# Minibinder substitutions against a GlcG/HbpS family protein

The target is a GlcG/HbpS family heme-binding protein from Sodalis.

Target sequence: MWDKNASPIARYTLNDKAAIHMVADIIEAISADPATSGLAAAIVGAGGELVAFGAHHSCPPLPRLLAQRKAYTALMLRRSTRIVQEDVRSGSLDMSVLNDPRLLPMPGGEPVFINGTVVGAIGISGLTAEKDIELAHYWAAQFS

Starting binder: MTEYEALVEAMDRTLDRLEAEGLISEDFANESDLEQLFIAVFPKADPELIRAALAEARRRQRARARARR

Here is the predicted structure of the unmutated complex.
Amino acid sequence: MWDKNASPIARYTLNDKAAIHMVADIIEAISADPATSGLAAAIVGAGGELVAFGAHHSCPPLPRLLAQRKAYTALMLRRSTRIVQEDVRSGSLDMSVLNDPRLLPMPGGEPVFINGTVVGAIGISGLTAEKDIELAHYWAAQFS
Amino acid sequence: MTEYEALVEAMDRTLDRLEAEGLISEDFANESDLEQLFIAVFPKADPELIRAALAEARRRQRARARARR
């Protein structure tokens, strides 16, 4: 029998102030280096909702959208989108079965875990694939 | 129609749509993002074939843009 008096259960998600401050720090750090100035960074919370977004003013429109999809994908699949891409190419993951148009197995997304719990994810786009992966990994690690 | 030709045609349509929506231009500098996007969209295709098809689609896009000026 459904218990209509059951208490709600709290869920961990990223602190929204911390996420906004991190995006500001990312933009500040990349503005000091011309090699990284054209990027966008997106942070999603535990439900996949966008919590923070920032981009260097020189970042074109497309990377701004891709950063958000990378973050969403890393959150939903609980793994680096580099690994998601490997799983899709190997056939161990079939994206069409998931039927979610926001999913994109494109490297540059990283989940954020705190004490073993996924609380959000970050996506970086606008640079080379290698730099997007490197920065996403670095900044995701700063939350733990 | 070859797989290559099919990829080029699909990429032409996608690039035209992205350009029409203002998301890219013929001088869009980040070729790595476009390459990775199409690798993600066509997961069964050989990445080398994707790179070749994308190079041709981008050449056509730039040629069309140049003709419009």

All structures and binding outcomes here are computer predictions, not measurements.

## Candidate 1

Q: In the starting binder, the first parent sequence, Ala40 on helix 2 rests against target Pro105. What does A40D do?

A: It is expected to hurt binding severely. No reliable complex emerges, plausibly because a charged carboxylate is costly to bury against proline's nonpolar ring.

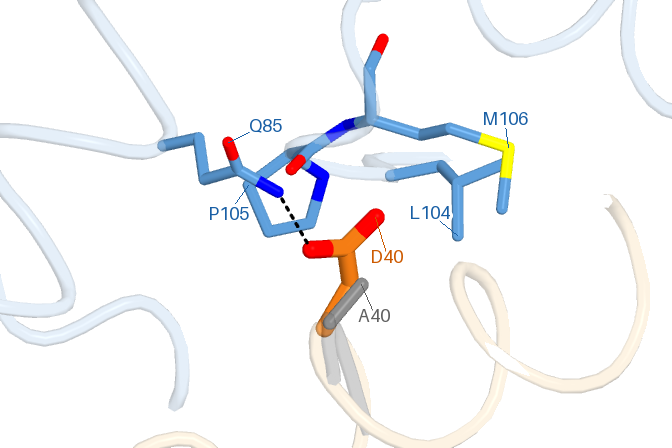
A40D near target Leu104, Pro105 and Met106, with the old side chain gray, the new one orange and target residues blue. The close-ups each come from a single predicted structure, whose polar contacts are dashed; only those that persist from model to model count as bonds in the text.

## Candidate 2

Q: Binder Leu37 touches target Leu104, next to the Ala40 contact with target Pro105. How do L37M and A40L fare together?

A: The pair is expected to hurt, and the binder's placement becomes uncertain. Both residues stay nonpolar, so shape may be the problem, though neither substitution is isolated.

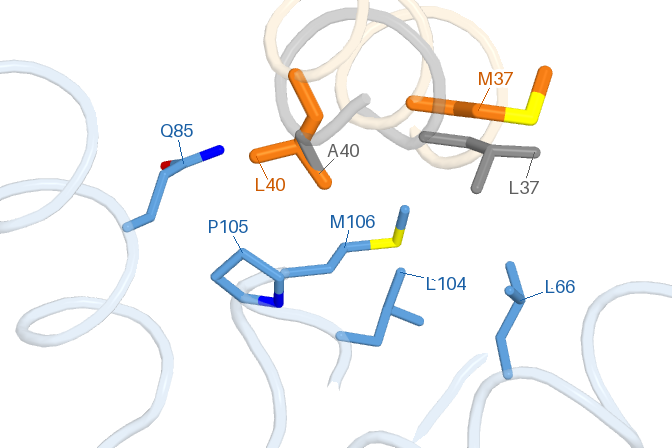
L37M and A40L near target Leu104, Pro105 and Met106.

## Candidate 3

Q: Binder loop residue Leu23 contacts target Leu62 and Leu65 and shares a backbone hydrogen bond with Leu62. What if L23Y accompanies A40Q, beside target Pro105?

A: Expect this to hurt badly. Again there is no dependable binding mode. Losing Ala40 is the common thread so far, suggesting limited room there, but the tyrosine could contribute.

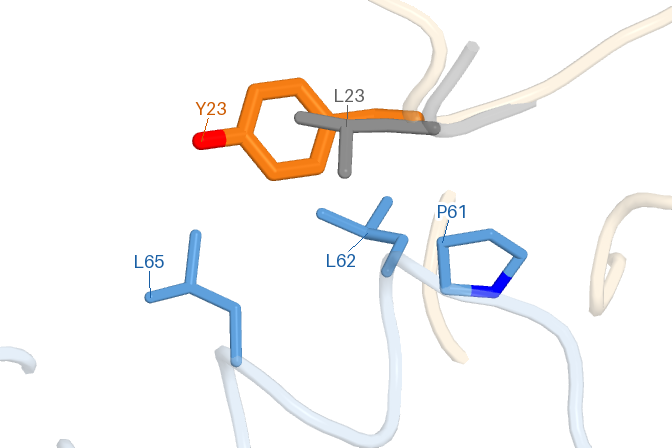
L23Y beside target Pro61, Leu62 and Leu65.

## Candidate 4

Q: What does L23W alone do at that contact with target Leu62 and Leu65?

A: Little change is expected, and the parent sequence stays. Trp23 keeps the contacts and backbone bond while also reaching target Pro61. This spot apparently accepts a large ring without rewarding it.

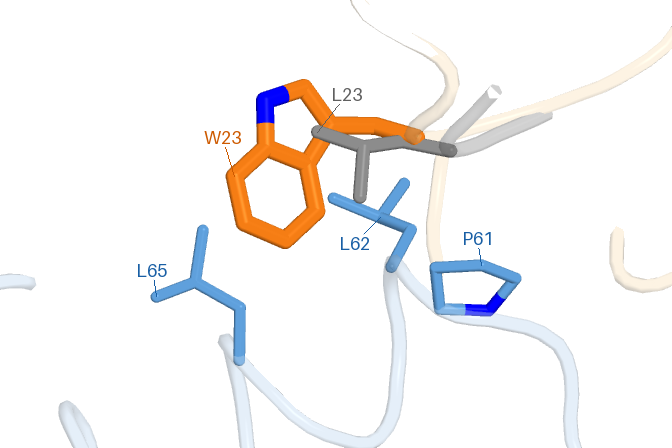
L23W beside target Pro61, Leu62 and Leu65.

## Candidate 5

Q: Binder loop residue Phe28 lies against target Pro60 and Pro63, while Asp46 has no lasting target contact. What follows from F28I with D46N?

A: Predicted binding is about the same. Ile28 retains only target Pro60, and Asn46 remains uninvolved. An aromatic ring seems dispensable at position 28.

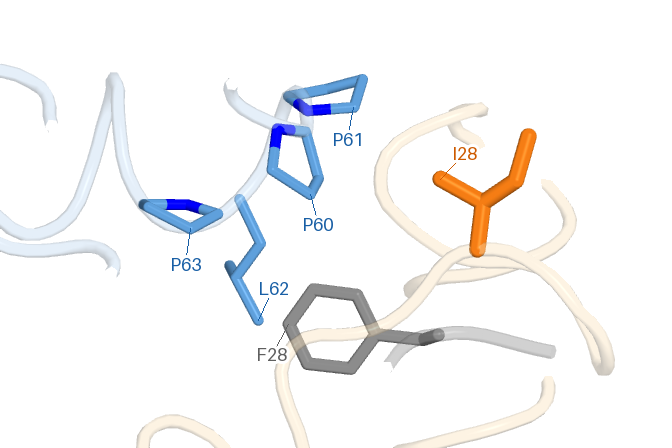
F28I near target Pro60, Leu62 and Pro63.

## Candidate 6

Q: How does F28Y affect the binder ring sitting against target Pro60 and Pro63?

A: It is expected to help, and this becomes the parent sequence. Tyr28 touches the same prolines, while binder Asp33 loses its packing with target Leu66 and its hydrogen bond to target Gly126. Aromatic rings generally stack well on proline, but these contacts do not explain tyrosine's advantage.

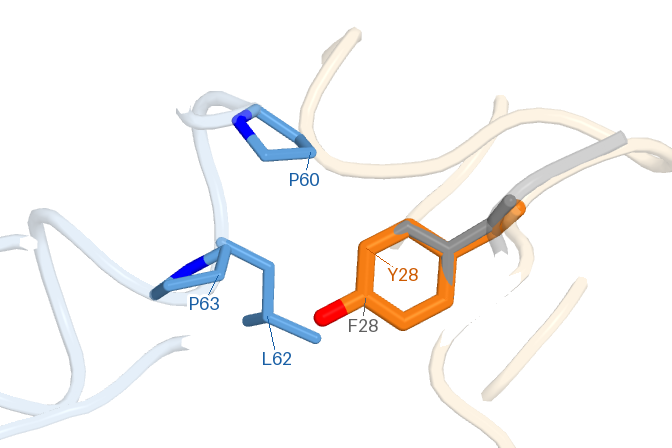
F28Y near target Pro60, Leu62 and Pro63.

## Candidate 7

Q: Binder Leu23 now touches target Pro61 and keeps its backbone bond to Leu62, while Tyr28 covers target Pro60 and Pro63. What about L23F with the reversal Y28F?

A: Together they are expected to hurt. Phe23 adds packing on target Leu62 and Leu65, and Phe28 trades target Pro63 for Pro61. Binder Asn30, Ser32 and Gln36 lose hydrogen bonds to target Leu127, Ala129 and Gln85, respectively. Undoing F28Y may account for part of the decline.

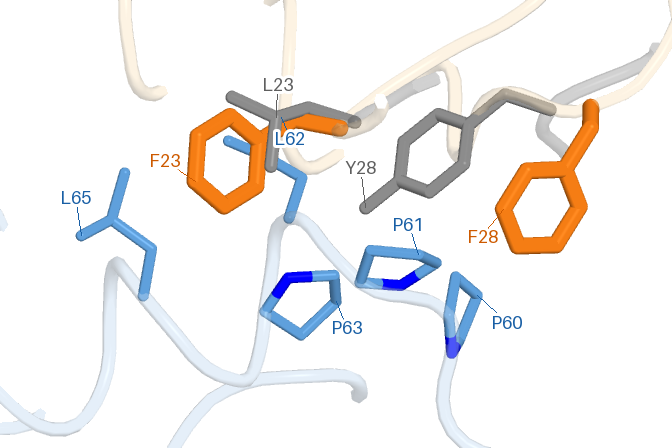
L23F and Y28F along target Pro60, Pro61, Leu62, Pro63 and Leu65.

## Candidate 8

Q: Neither binder Ala6, on helix 1, nor loop residue Glu26 makes steady contact with the target. What do A6R and E26P do?

A: No real difference is expected. The new residues also stay clear, which probably explains why such different chemistry matters so little.

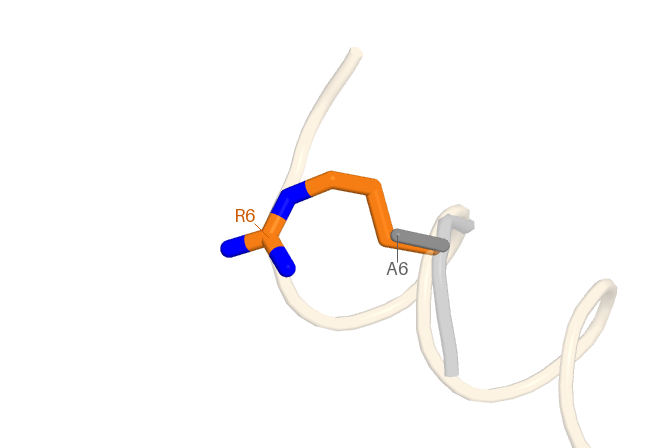
A6R, with no target residue close enough to draw.

## Candidate 9

Q: Binder Gly22 grazes target Pro61, and Leu23 touches that proline while bonding to the target Leu62 backbone. How do G22V and L23I fare?

A: This candidate is expected to hurt binding. Val22 meets target Pro61 and Leu65, but Ile23 loses the backbone bond. Binder Tyr28 picks it up and leaves target Pro60 and Pro63. Adjacent beta-branched residues may force the loop into a less suitable shape.

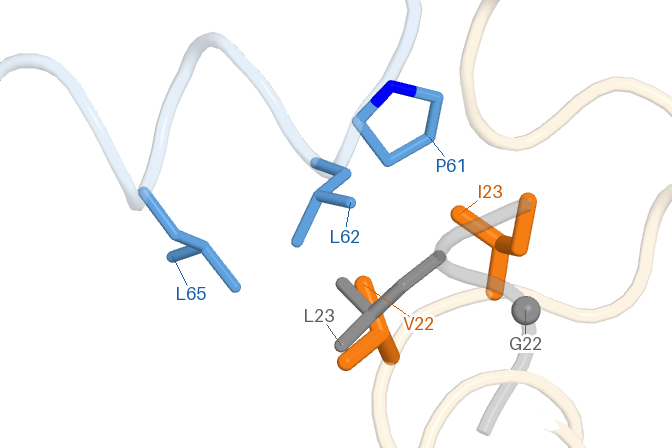
G22V and L23I beside target Pro61, Leu62 and Leu65.

## Candidate 10

Q: Binder Gln36 hydrogen-bonds to target Gln85 and touches Met106 and Ala129, while binder Ala40 meets target Pro105 and Met106. What happens with Q36W and A40W?

A: They are expected to hurt greatly, leaving no trustworthy complex. Two bulky rings on one face of helix 2 probably keep it from settling against the target.

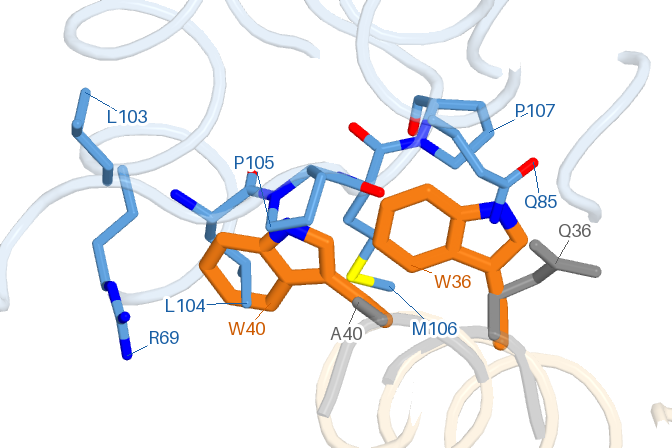
Q36W and A40W laid onto the parent sequence's pose, near target Gln85, Pro105 and Met106.

## Candidate 11

Q: Binder Ser32 hydrogen-bonds to the target Ala129 backbone, and Leu37 contacts target Leu104. What is the effect of S32N with L37M?

A: The prediction is that they hurt. Asn32 bonds to the target Leu127 backbone instead, and Met37 shifts to target Leu66. Binder Asn30 loses its own bond to Leu127, and Gln36 its bond to target Gln85. The helix may be seated less well, through either substitution.

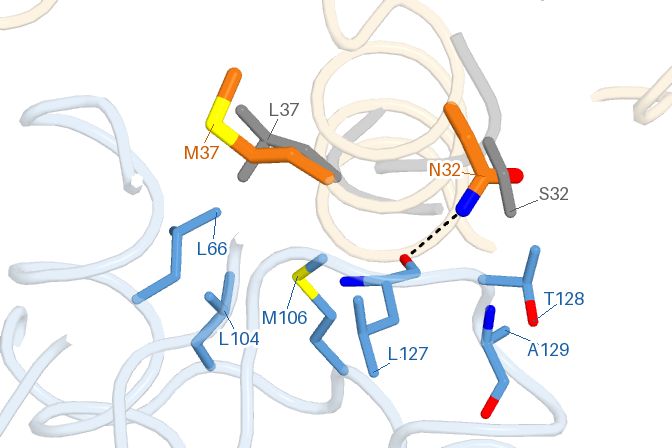
S32N and L37M near target Leu66, Leu104, Leu127 and Ala129.

## Candidate 12

Q: Binder Asp33 sits near the similarly charged target Asp132, and binder Gln36 contacts target Gln85, Met106 and Ala129. What do D33E and Q36E do?

A: The pair is expected to help and is carried forward. Glu33 lies against target Pro63 and Leu66 and hydrogen-bonds to Ser125 and the Gly126 backbone, although Asp132 remains close. Glu36 keeps its predecessor's contacts and adds target Pro107, while binder Ser32 loses its bond to target Ala129. Extra reach at position 33 is a plausible explanation, but neither substitution is tested alone.

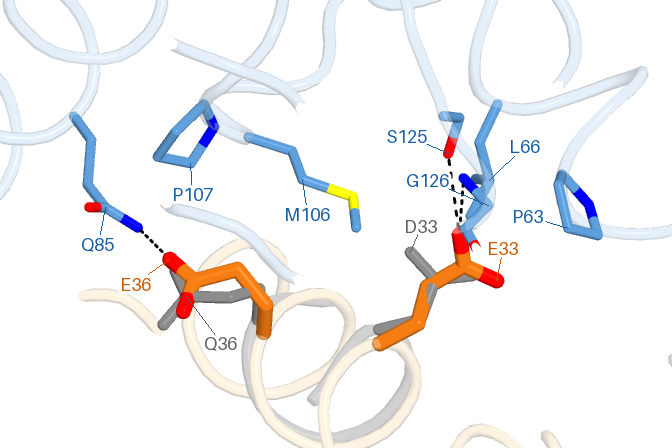
D33E and Q36E near target Leu66, Gln85, Pro107, Ser125 and Gly126.

## Candidate 13

Q: Binder Ser32 now only brushes target Thr128, while Glu36 bonds to target Gln85 and lies against Met106, Pro107 and Ala129. How about S32F with E36W?

A: They are expected to hurt sharply, and no convincing bound arrangement appears. Both candidates containing Trp36 share this result, which suggests crowding, though each carries another large ring too.

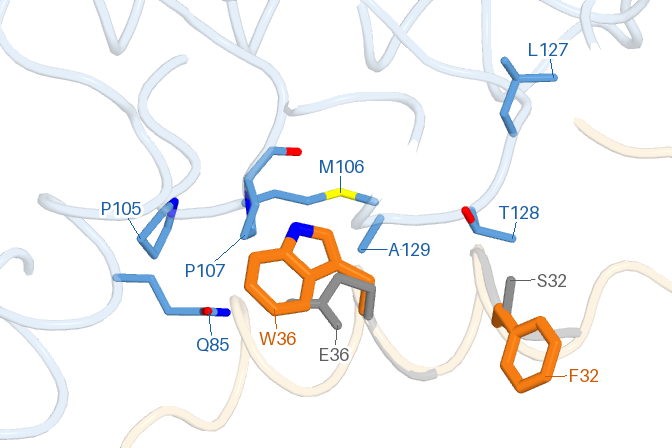
S32F and E36W laid onto the parent sequence's pose, near target Gln85, Met106, Thr128 and Ala129.

## Candidate 14

Q: Binder Leu18, on helix 1, skims target Leu62, and Glu33 engages target Pro63, Leu66, Ser125 and Gly126. What do L18M and E33Q change?

A: Binding is expected to hold steady, so neither is kept. Met18 settles against target Leu62. Gln33 keeps the packing and the Ser125 bond, shedding both the Gly126 bond and the repulsion from target Asp132. Length may matter more than charge here.

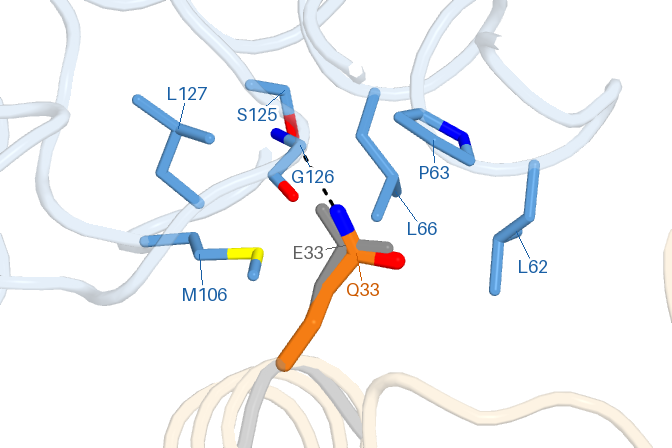
E33Q near target Pro63, Leu66, Ser125 and Gly126.

## Candidate 15

Q: Binder Leu23 contacts target Pro61 and Leu62, with a backbone bond to the latter, which binder Leu34 just grazes. What follows from L23I with L34M?

A: Expect the combination to hurt. Ile23 touches target Leu62 and Leu65 but again lacks the backbone bond, and Met34 stays marginal. Branching near the backbone may suit position 23 poorly, although L23I never appears alone.

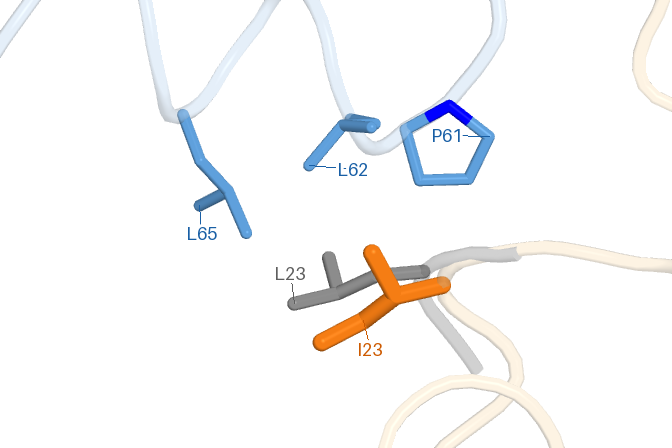
L23I beside target Pro61, Leu62 and Leu65.

## Candidate 16

Q: Binder Glu33 hydrogen-bonds to target Ser125 and Gly126, Glu36 does so to target Gln85, and both pack against nonpolar neighbors. What do E33S and E36G do?

A: These substitutions are expected to hurt. Ser33 and Gly36 hardly reach the target, and binder Leu37 loses contact with target Met106. The short residues probably leave gaps, and glycine may also loosen the helix.

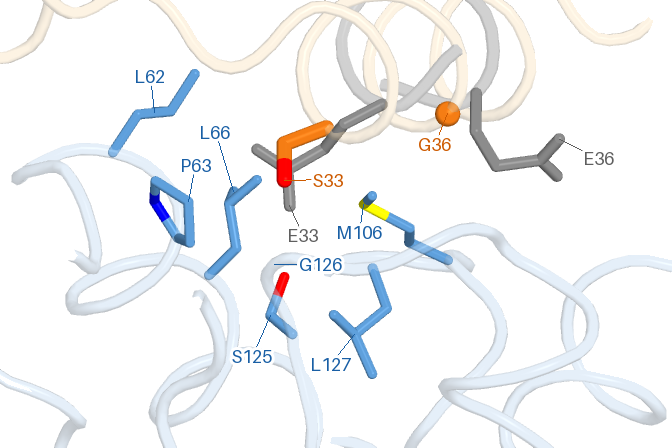
E33S and E36G near target Leu66, Met106, Ser125 and Gly126.

## Candidate 17

Q: With binder Ser32 at the edge of target Thr128, and Glu36 against target Gln85, Met106, Pro107 and Ala129, how do S32A and E36R fare?

A: The expected effect is neutral. Ala32 makes no steady contact, while Arg36 touches target Ala129 and bonds to the Leu127 backbone. Binder Asn30 loses its bonds to target Gly126 and Leu127. A flexible side chain at 36 can apparently find other partners despite the reversed charge.

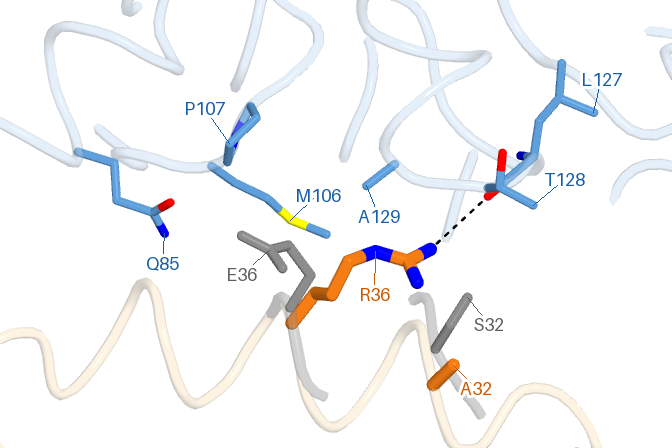
S32A and E36R near target Gln85, Leu127, Thr128 and Ala129.

## Candidate 18

Q: The backbone of binder loop residue Ala45 hydrogen-bonds to target Arg89. What does A45S do?

A: It is expected to make little difference and is not kept. Ser45 preserves the bond, presumably because it needs only backbone atoms, and binder Ile39 gains a backbone bond to the same arginine.

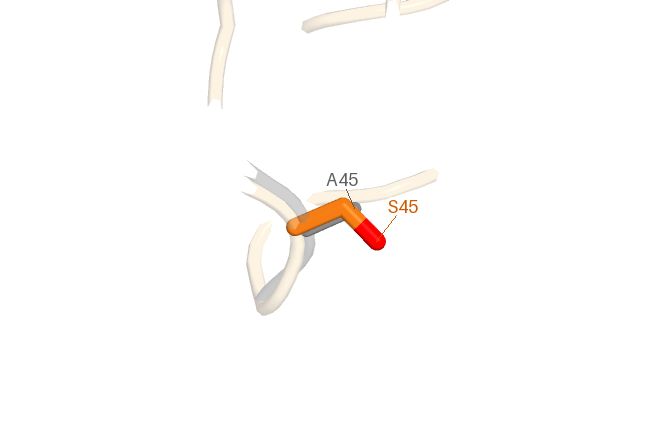
A45S, with no target residue close enough to draw.

## Candidate 19

Q: Binder Leu34 grazes target Leu62, while loop residue Pro43 touches target Val88 and bonds through its backbone to Arg89. What about L34V with P43D?

A: This pair is expected to help, and both are kept. Val34 has no steady contact, and Asp43 retains only target Val88. Binder Tyr28 and Leu37 gain packing on target Leu62, and Ile39 a backbone bond to target Arg89. Meanwhile, binder Leu23 loses its backbone bond, Tyr28 leaves target Pro63, and Glu33 its bond to target Ser125. The binder may settle differently, but these mixed changes do not clearly explain the gain.

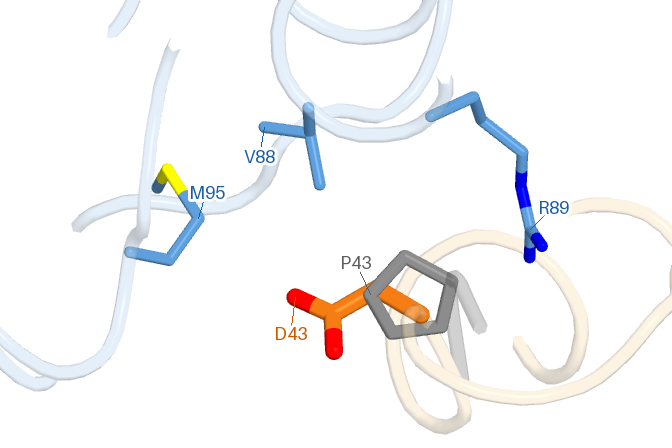
P43D near target Val88, Arg89 and Met95.

## What this target wants from a binder

Candidate 19 is the best design overall, carrying F28Y, D33E, L34V, Q36E and P43D. Its interface is modelled with confidence, and its predicted binding is far better than the starting binder's.

Final binder: MTEYEALVEAMDRTLDRLEAEGLISEDYANESEVEELFIAVFDKADPELIRAALAEARRRQRARARARR

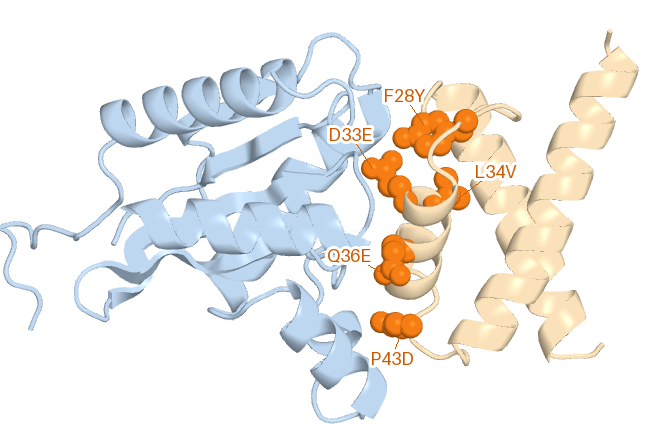
The final complex, with the target pale blue, the binder pale orange and side chains that differ from the start as orange spheres.

The predictions favor nonpolar cover around target Leu62 and its neighboring prolines, supplied by binder Leu23, Ile24, Tyr28 and Leu37. Tyrosine at 28 is the only substitution predicted to help by itself. Position 23 tolerates tryptophan, whereas both candidates with isoleucine there fare worse.

Along helix 2, they favor long polar side chains at 33 and 36. Binder Glu33 packs against target Pro63 and Leu66 and joins Asn30 in hydrogen-bonding to the target backbone at Gly126, while Glu36 touches target Ala129. Negative charge appears optional at both positions. Binder Leu37 and the small Ala40 cover target Leu104, Pro105 and Met106.

Farther along, the backbones of binder Ile39, Phe42 and Ala45 hold target Arg89, with Pro47 alongside. Binder Asp43 touches target Val88, and Lys44 forms a salt bridge with target Asp94. Val34 and Asp43 are favored as a pair.

Above all, the predictions argue against replacing Ala40, since every candidate that does so loses a reliable binding mode. On evidence from paired substitutions, they also discourage large rings at 32 and 36, methionine at 37, and shortening 33 and 36 together.